# A minibinder on the surface of a bacterial exopolyphosphatase

The binder covers a patch of helices and loops on a bacterial exopolyphosphatase, where histidines, tyrosines and aliphatic side chains lie beside several arginines. It has 69 residues, with a long, partly acidic loop between the first and second of its three helices.

Target sequence: MPAGIAILYAVFDVLGINHLVYSDGALREGVMYDLLGRFKHEDIRDRSVHALIGRYNADAKQAERVVQTAQKLFNDVASELGLSVEDSDLLRRAAYLHEIGLAISHSGYHRHGAYLLQHSDIAGFSQVDQNHLSHLVAHHRRKLRADAKIDVMKVGGSKLLWLCLLLRLSVLVNHSRSDEMLPAIELKVENAQQWQLSVSGDAKQWPLLVAELHDEQQQFKNWEIELSIQSEQFVN

Starting binder: QSDAEEFRRQMEAYRAYARLAENNNFRFMYDDEDDDEDEREFFRRMREALERGDLLEFFEQQYRRARRQ

Predicted starting complex, target first:
């Protein structure tokens, strides 16, 4: 009989609302309807991302490390590249999901993850959204192919291409899977085709990372972007 | 218990993936031209298992092989 109140309470619990702001009946119901409308897409999408991490037993700590780096690098270049909050959300969600394919196989896990994202029914995501996520995950490691660039440009334009590259750098920096002794990094763009990554600290402390970043320069070049790597002067 | 729960979750992931492969064109976005021989062999065997209708059995065998090592 009073199922309506139980449903509203369950919605408040799920949304993390611990306190009703004033119990004026008509105003309270109007506020609840507005909250439900606002959370319909944003919370559903993030809930779906969280559910996928759990379903495929992805490493949530590694995902968070990659997300933090991706947000840092995004913020470094967002104004210059004309990237929006929606682009930031897309990158963040792809970073959370980039390892879900490991549940299928370590061999080609980026391809398994992209396949999952392309073909699964994911609440809150349109097929266009899923195609964007799929491409971001598909290209976060291994060779950047010329035909893949063409497809990325068709699906989401230059912005999707740049997000792919931001995710790649974010994953690369976090290959150690540890918070310990990571160098400070800064990304700058002279223009859309000339990117500069600065790595502060002693480059000799991170010889594998520096070597991997130099190898990454060729992959960026395959997508017609020059990536320069700047190490701290006093460490060189 | 922890091992049994992990196995159950793993099999659920395999079932979800196999269902997608059976209901959609099983085509990765791109072949990896630079895959090593082991990766190419894995994908070849996976595709063969899909054609036979044995994809879930294939994944279960791969899981058990990894655990014995």
């Amino acid at each position: 009989m009073p199922a309506g109140i139980a449903i509203l309470y369950a919605v408040f619990d799920v949304l993390g609302i611990n306190h009703l702001v004033y119990s004026d009946g008509a105003l309270r119901e109007g506020v609840m309807y507005d909250l439900l409308g606002r959370f319909k897409h944003e919370d559903i999408r993030d809930r779906s991302v969280h559910a996928l991490i759990g379903r495929y037993n992805a490493d949530a700590k590694q995902a968070e490390r990659v997300v933090q780096t991706a947000q840092k690098l995004f913020n470094d270049v967002a104004s210059e590249l004309g990237l929006s909050v929606e682009d930031s959300d897309l990158l963040r969600r792809a970073a959370y999901l980039h390892e879900i394919g490991l549940a299928i196989s370590h061999s080609g896990y980026h391809r398994h993850g992209a396949y999952l994202l392309q073909h699964s029914d994911i609440a809150g995501f349109s097929q266009v959204d899923q195609n964007h996520l799929s491409h971001l995950v598909a290209h976060h490691r291994r060779k950047l192919r010329a035909d893949a660039k063409i497809d990325v440009m068709k699906v989401g334009g230059s912005k999707l291409l740049w997000l792919c590259l931001l995710l790649r750098l974010s994953v690369l920096v976090n290959h150690s899977r540890s918070d310990e002794m990571l160098p400070a990094i800064e990304l700058k763009v002279e223009n859309a085709q000339q990117w500069q990554l600065s790595v502060s600290g002693d480059a000799k402390q991170w010889p594998l990372l520096v070597a991997e970043l130099h190898d990454e320069q060729q992959q960026f070049k395959n997508w017609e972007i020059e990536l320069s790597i700047q190490s701290e002067q006093f460490v060189n | 218990q922890s091992d049994a729960e992990e196995f159950r979750r793993q099999m659920e992931a395999y079932r979800a993936y196999a269902r997608l492969a059976e209901n959609n064109n099983f085509r990765f976005m791109y072949d990896d031209e630079d895959d090593d021989e082991d990766e190419r062999e894995f994908f070849r065997r996976m595709r063969e298992a899909l054609e036979r209708g044995d994809l879930l059995e294939f994944f279960e065998q791969q899981y058990r092989r990894a655990r014995r090592q």

Every structure and outcome here comes from a computer model, and none is measured. All mutations are in the binder, and each mutant is compared with the parent, the best design so far.

## Helix contacts and the long loop

Can Y14I + M29L out-bind the parent?

Result: No, it is predicted to fall short. In helix 1, Tyr14 rests against target Ile104, which the smaller isoleucine only grazes. In the loop, Met29 meets target Ser134 and His135, while leucine finds no stable partner. Thinner packing probably accounts for the loss.

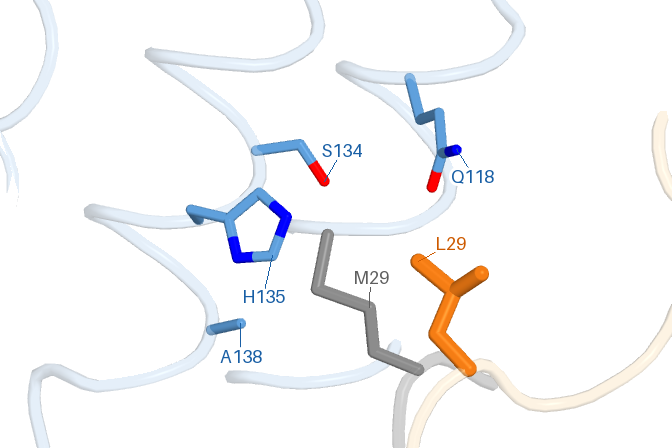
M29L near target Ser134 and His135, with the old side chain gray, the new one orange and target residues blue. Each close-up shows one of several predicted models, with close polar atoms joined by dashes; the text goes by what most predictions agree on, which may be fewer bonds.

Is L20M + F43Y + M46F favourable or unfavourable for binding?

Result: Unfavourable, in the model. Met20 keeps the leucine's contacts, but helix 2 loses ground. Tyr43 retains target His112 while giving up Gly108 and Arg111, and Phe46 loses the methionine's contact with target His112. These larger side chains may fit poorly here.

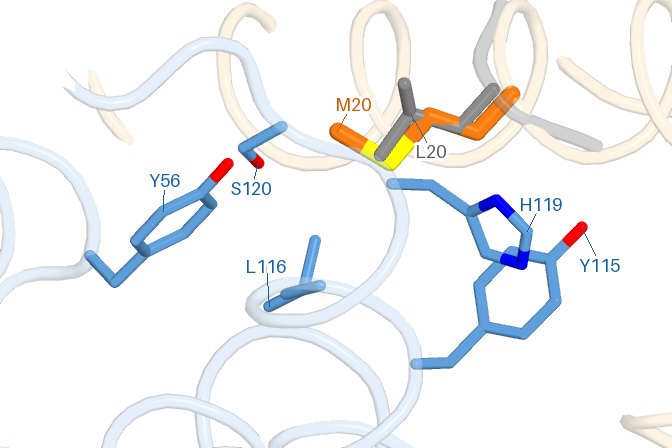
L20M beside target Tyr115, Leu116, His119 and Ser120.

Is binding gained or reduced with F26P + E33D?

Result: Greatly reduced, by prediction, with no reliable placement of the binder. In the parent's loop, Phe26 lies against target Tyr115 and Glu33 skims target Arg145. Proline removes an aromatic ring and restricts the backbone, which might distort the loop.

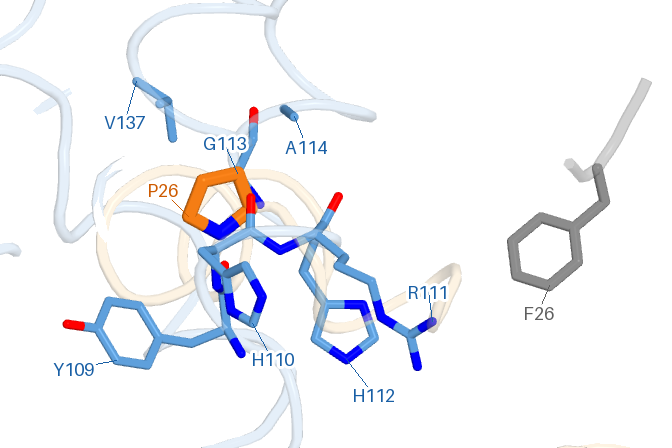
F26P laid onto the parent's pose, near target Arg111, His112 and Ala114.

Is D31W + F59M positive, negative or null for predicted affinity?

Result: Negative, most likely. Asp31 makes a backbone hydrogen bond to target Arg145, whereas tryptophan merely brushes target Arg111, and binder Asp35 loses its salt bridge to that arginine. Met59 in helix 3 preserves the contact with target Ile104, so suspicion falls on the loop.

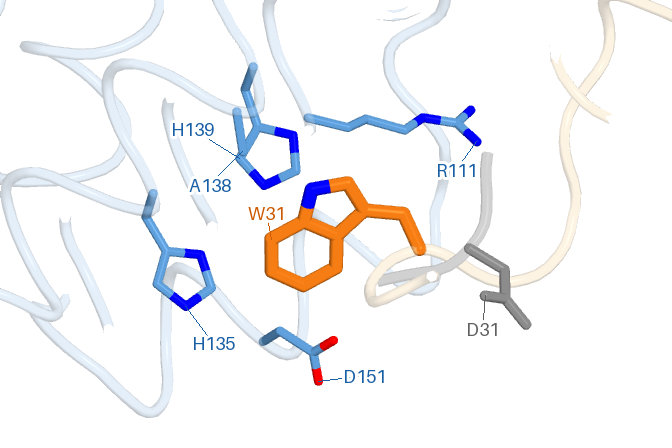
D31W near target Arg111, His135 and His139, with the old binder laid onto the new pose.

## The arginine-rich edge and its neighbours

Does the binder hold the target better with M29L + E39D?

Result: Yes, it is predicted to, and both mutations are carried forward. At position 39 in helix 2, the shorter aspartate keeps the salt bridge to target Arg142 and adds a hydrogen bond to Ser107. Leu29 touches target His135 but not Ser134. M29L also appears in a losing mutant, which suggests, without proving, that Asp39 drives the gain.

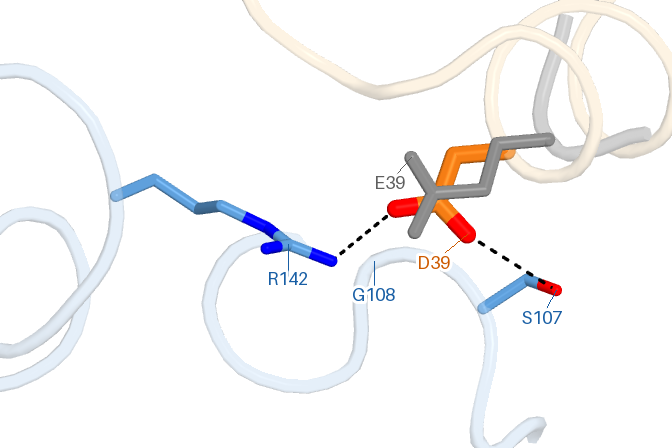
E39D beside target Ser107, Gly108 and Arg142.

Can N24Y + D32R + D39N out-bind this parent?

Result: No, it falls far short in the model, which finds no dependable pose. The parent's Asn24 contacts target His119, Asp32 sits at the fringe of target Arg111, and Asp39 pairs with target Arg142. Removing two negative charges and adding a positive one plausibly suits these arginines badly, though the bulky tyrosine may contribute.

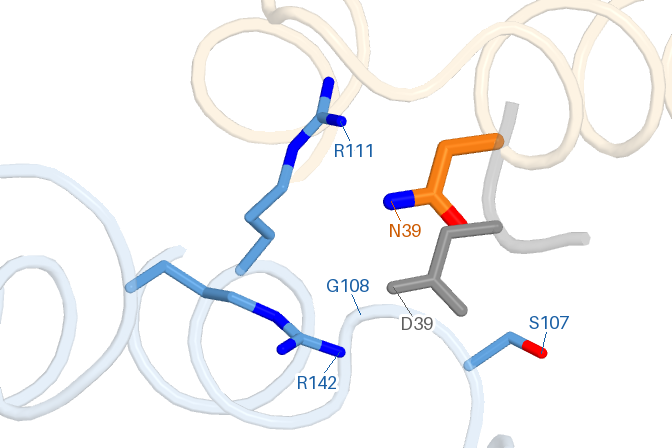
D39N laid onto the parent's pose, beside target Ser107, Arg111 and Arg142.

## Helix 1 and the acidic stretch

Is Y17E + E33G + D36E favourable or unfavourable?

Result: Strongly unfavourable for predicted binding, and the pose becomes uncertain. Tyr17 nestles among target Ile104, His112, Tyr115 and Leu116 and hydrogen-bonds to His112. Glutamate would put a charge in that largely nonpolar setting. Gly33 removes an acid near target Arg145, and Glu36 lengthens one paired with target Arg142.

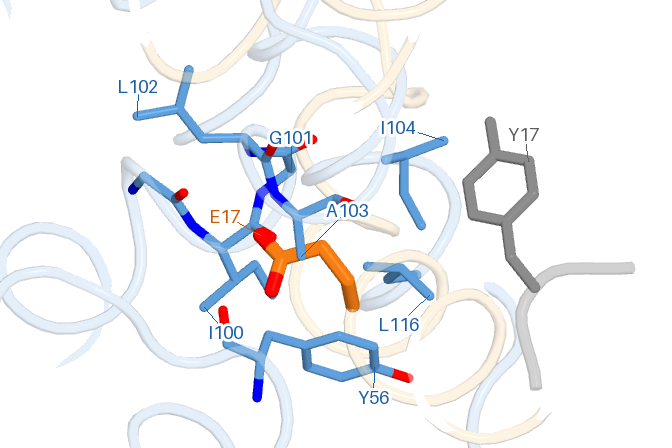
Y17E laid onto the parent's pose, near target Tyr56, Ile104 and Leu116.

Is binding gained or reduced with L20F + D35L?

Result: Sharply reduced, the model predicts, with no trustworthy pose. Leu20 fits against target Leu116, His119 and Ser120, where a rigid ring may be too large. Leucine at 35 cannot reproduce the aspartate's salt bridge to target Arg111. Either could matter.

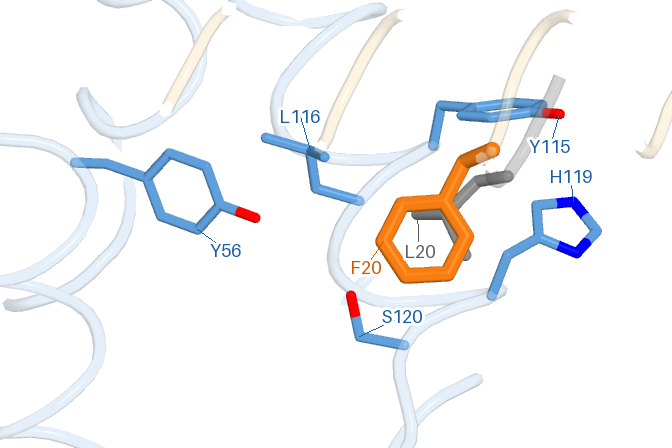
L20F beside target Leu116, His119 and Ser120.

Is A16D + A21V + E33D positive, negative or null for affinity?

Result: Positive, by prediction, and all three join the parent. Valine at 21 presses against target Tyr115, which alanine scarcely reaches. Asp33 turns a glancing contact with target Arg145 into a salt bridge, while Asp16 stays peripheral, near target Arg55 and Tyr56. The new contacts appear to outweigh those lost, including binder Phe26 against target Tyr115. E33D's earlier failure alongside F26P may therefore reflect the proline.

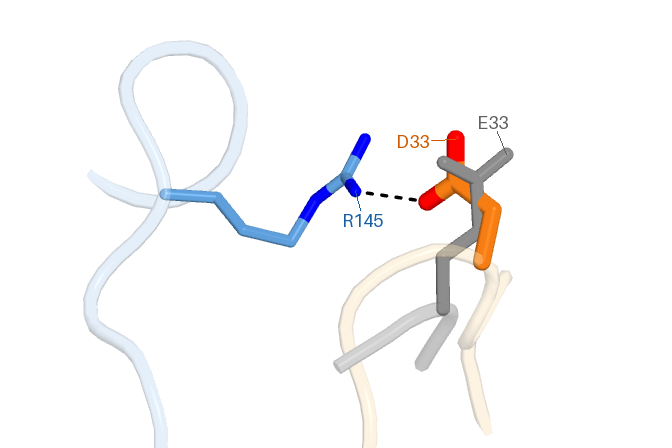
E33D beside target Arg145.

## The rim of the site and the loop's aromatic residues

Does the binder hold the target better with R9W + L29S + F42L?

Result: No, the model expects worse binding. Trp9 trades the arginine's hydrogen bond to target Asn57 for one to the Arg55 backbone, and spreads over Arg55, Tyr56, Asn57 and Ala103. But serine gives up Leu29's current contact with target Tyr115, and Leu42 keeps target Ser107 while losing Ser105 and His112. Added surface at the rim apparently does not compensate.

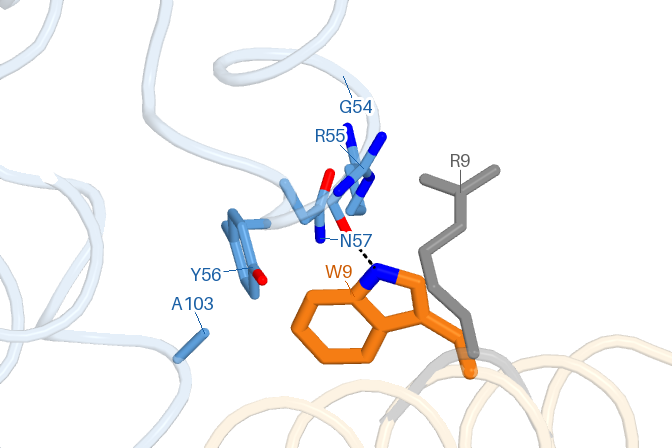
R9W beside target Arg55, Tyr56, Asn57 and Ala103.

Can F28W + D34E out-bind the parent?

Result: No, it is predicted to tie, so the parent stays. Tryptophan extends the phenylalanine's contact with target Tyr115 to Ala114 and Gln118. Glu34 forms a salt bridge to target Arg111, where aspartate has no steady partner. The contacts do not explain why nothing is gained.

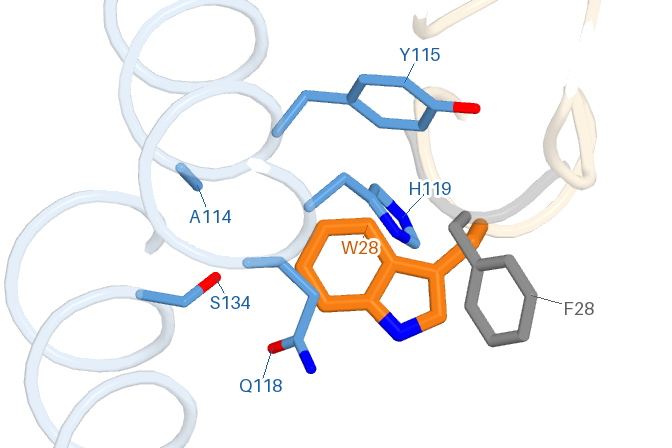
F28W beside target Ala114, Tyr115 and Gln118.

Is Y17G + D34M + D36Y favourable or unfavourable?

Result: Very unfavourable for modelled binding, with no credible pose. Glycine removes Tyr17's ring and hydrogen bond and may destabilize helix 1. Tyr36 sacrifices the charge that pairs with target Arg142. Asp34 has no regular contact to lose, making methionine the least obvious suspect.

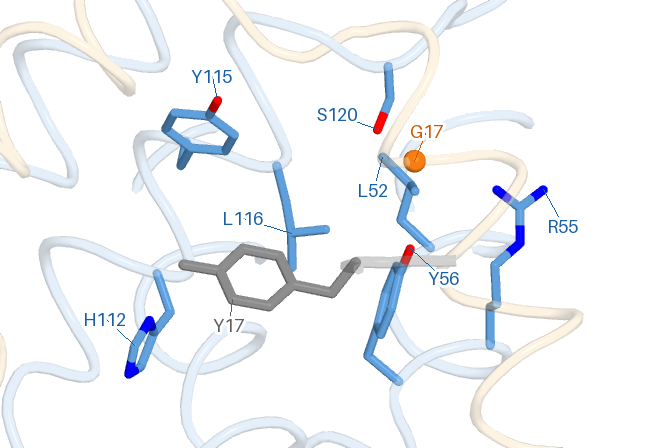
Y17G laid onto the parent's pose, near target His112, Tyr115 and Leu116.

Is binding gained or reduced with R9L + F28W + Y30L?

Result: Neither; predicted binding is about unchanged, and the parent stays. Leu9 loses the hydrogen bond to target Asn57, and Leu30 loses the backbone hydrogen bond to target Arg111. Trp28 again reaches target Ala114 and Gln118. Either those bonds matter little or gains elsewhere offset them.

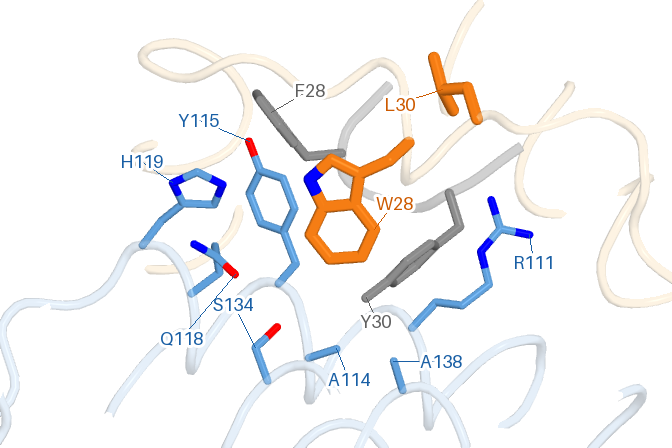
F28W and Y30L near target Arg111, Ala114, Tyr115 and Gln118.

## Around target His112 and Tyr115

Is Y17F + N25Y + F43Q positive, negative or null for predicted affinity?

Result: Strongly negative, most likely. Phe17 keeps the tyrosine's packing but lacks the hydroxyl that bonds to target His112. Gln43 only brushes target Arg111, abandoning the phenylalanine's seat against Gly108, Arg111 and His112. Tyr25 retains the backbone hydrogen bond to target Tyr115. Weakening two contacts with the same histidine may explain the drop.

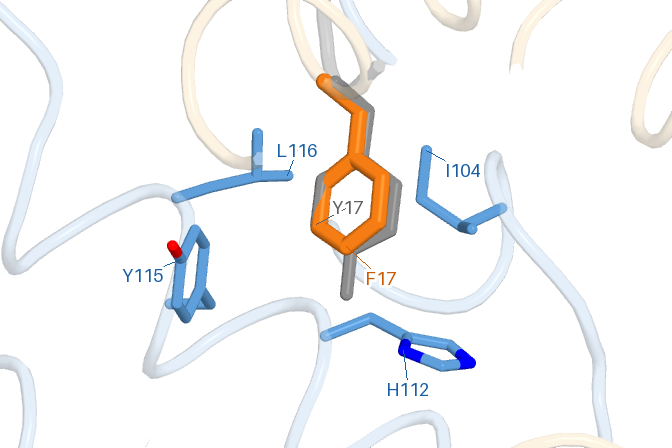
Y17F among target Ile104, His112, Tyr115 and Leu116.

Does the binder hold the target better with L20Y + F26L?

Result: No, it is predicted to bind far worse, and its placement is unreliable. Phe26 only skims target Tyr115 in this parent, whereas Leu20 lies against target Leu116 and His119. As with L20F, an aromatic ring may crowd that space, though Leu26 could also alter the loop.

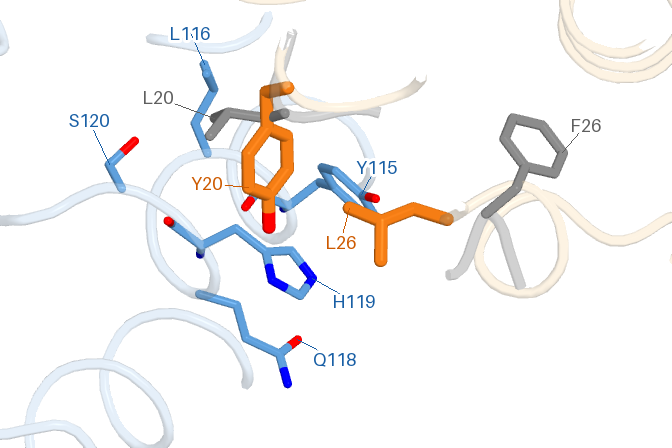
L20Y and F26L laid onto the parent's pose, near target Tyr115, Leu116 and His119.

## What this target wants

The best design carries A16D + A21V + M29L + E33D + E39D. It is predicted to bind far better than the start, with a confidently modelled interface.

Final binder: QSDAEEFRRQMEAYRDYARLVENNNFRFLYDDDDDDEDDREFFRRMREALERGDLLEFFEQQYRRARRQ

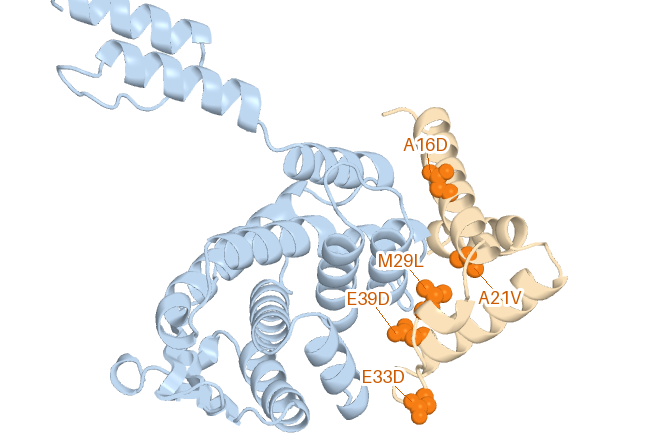
The final complex, with the target pale blue, the binder pale orange and side chains that differ from the start as orange spheres.

Because the mutations come in groups, each position's role is an inference. The predictions favor a close-fitting, largely nonpolar centre. On the binder, that means Tyr17 packed against and hydrogen-bonded to target His112, with Phe42 and Phe43 against the same histidine. Tyr14 and Phe59 cover target Ile104, Leu20 meets target Leu116 and His119, and Val21, Phe28 and Leu29 surround target Tyr115.

At the charged edge, they favor aspartates: binder Asp32 facing target Arg111, Asp33 facing Arg145, and Asp36 and Asp39 facing Arg142. Binder positions 9, 28, 30 and 34 look more tolerant.

The predictions argue against replacing binder Tyr17 or Phe43, putting an aromatic ring at 20 or proline at 26, and stripping negative charge from the side that faces the target's arginines.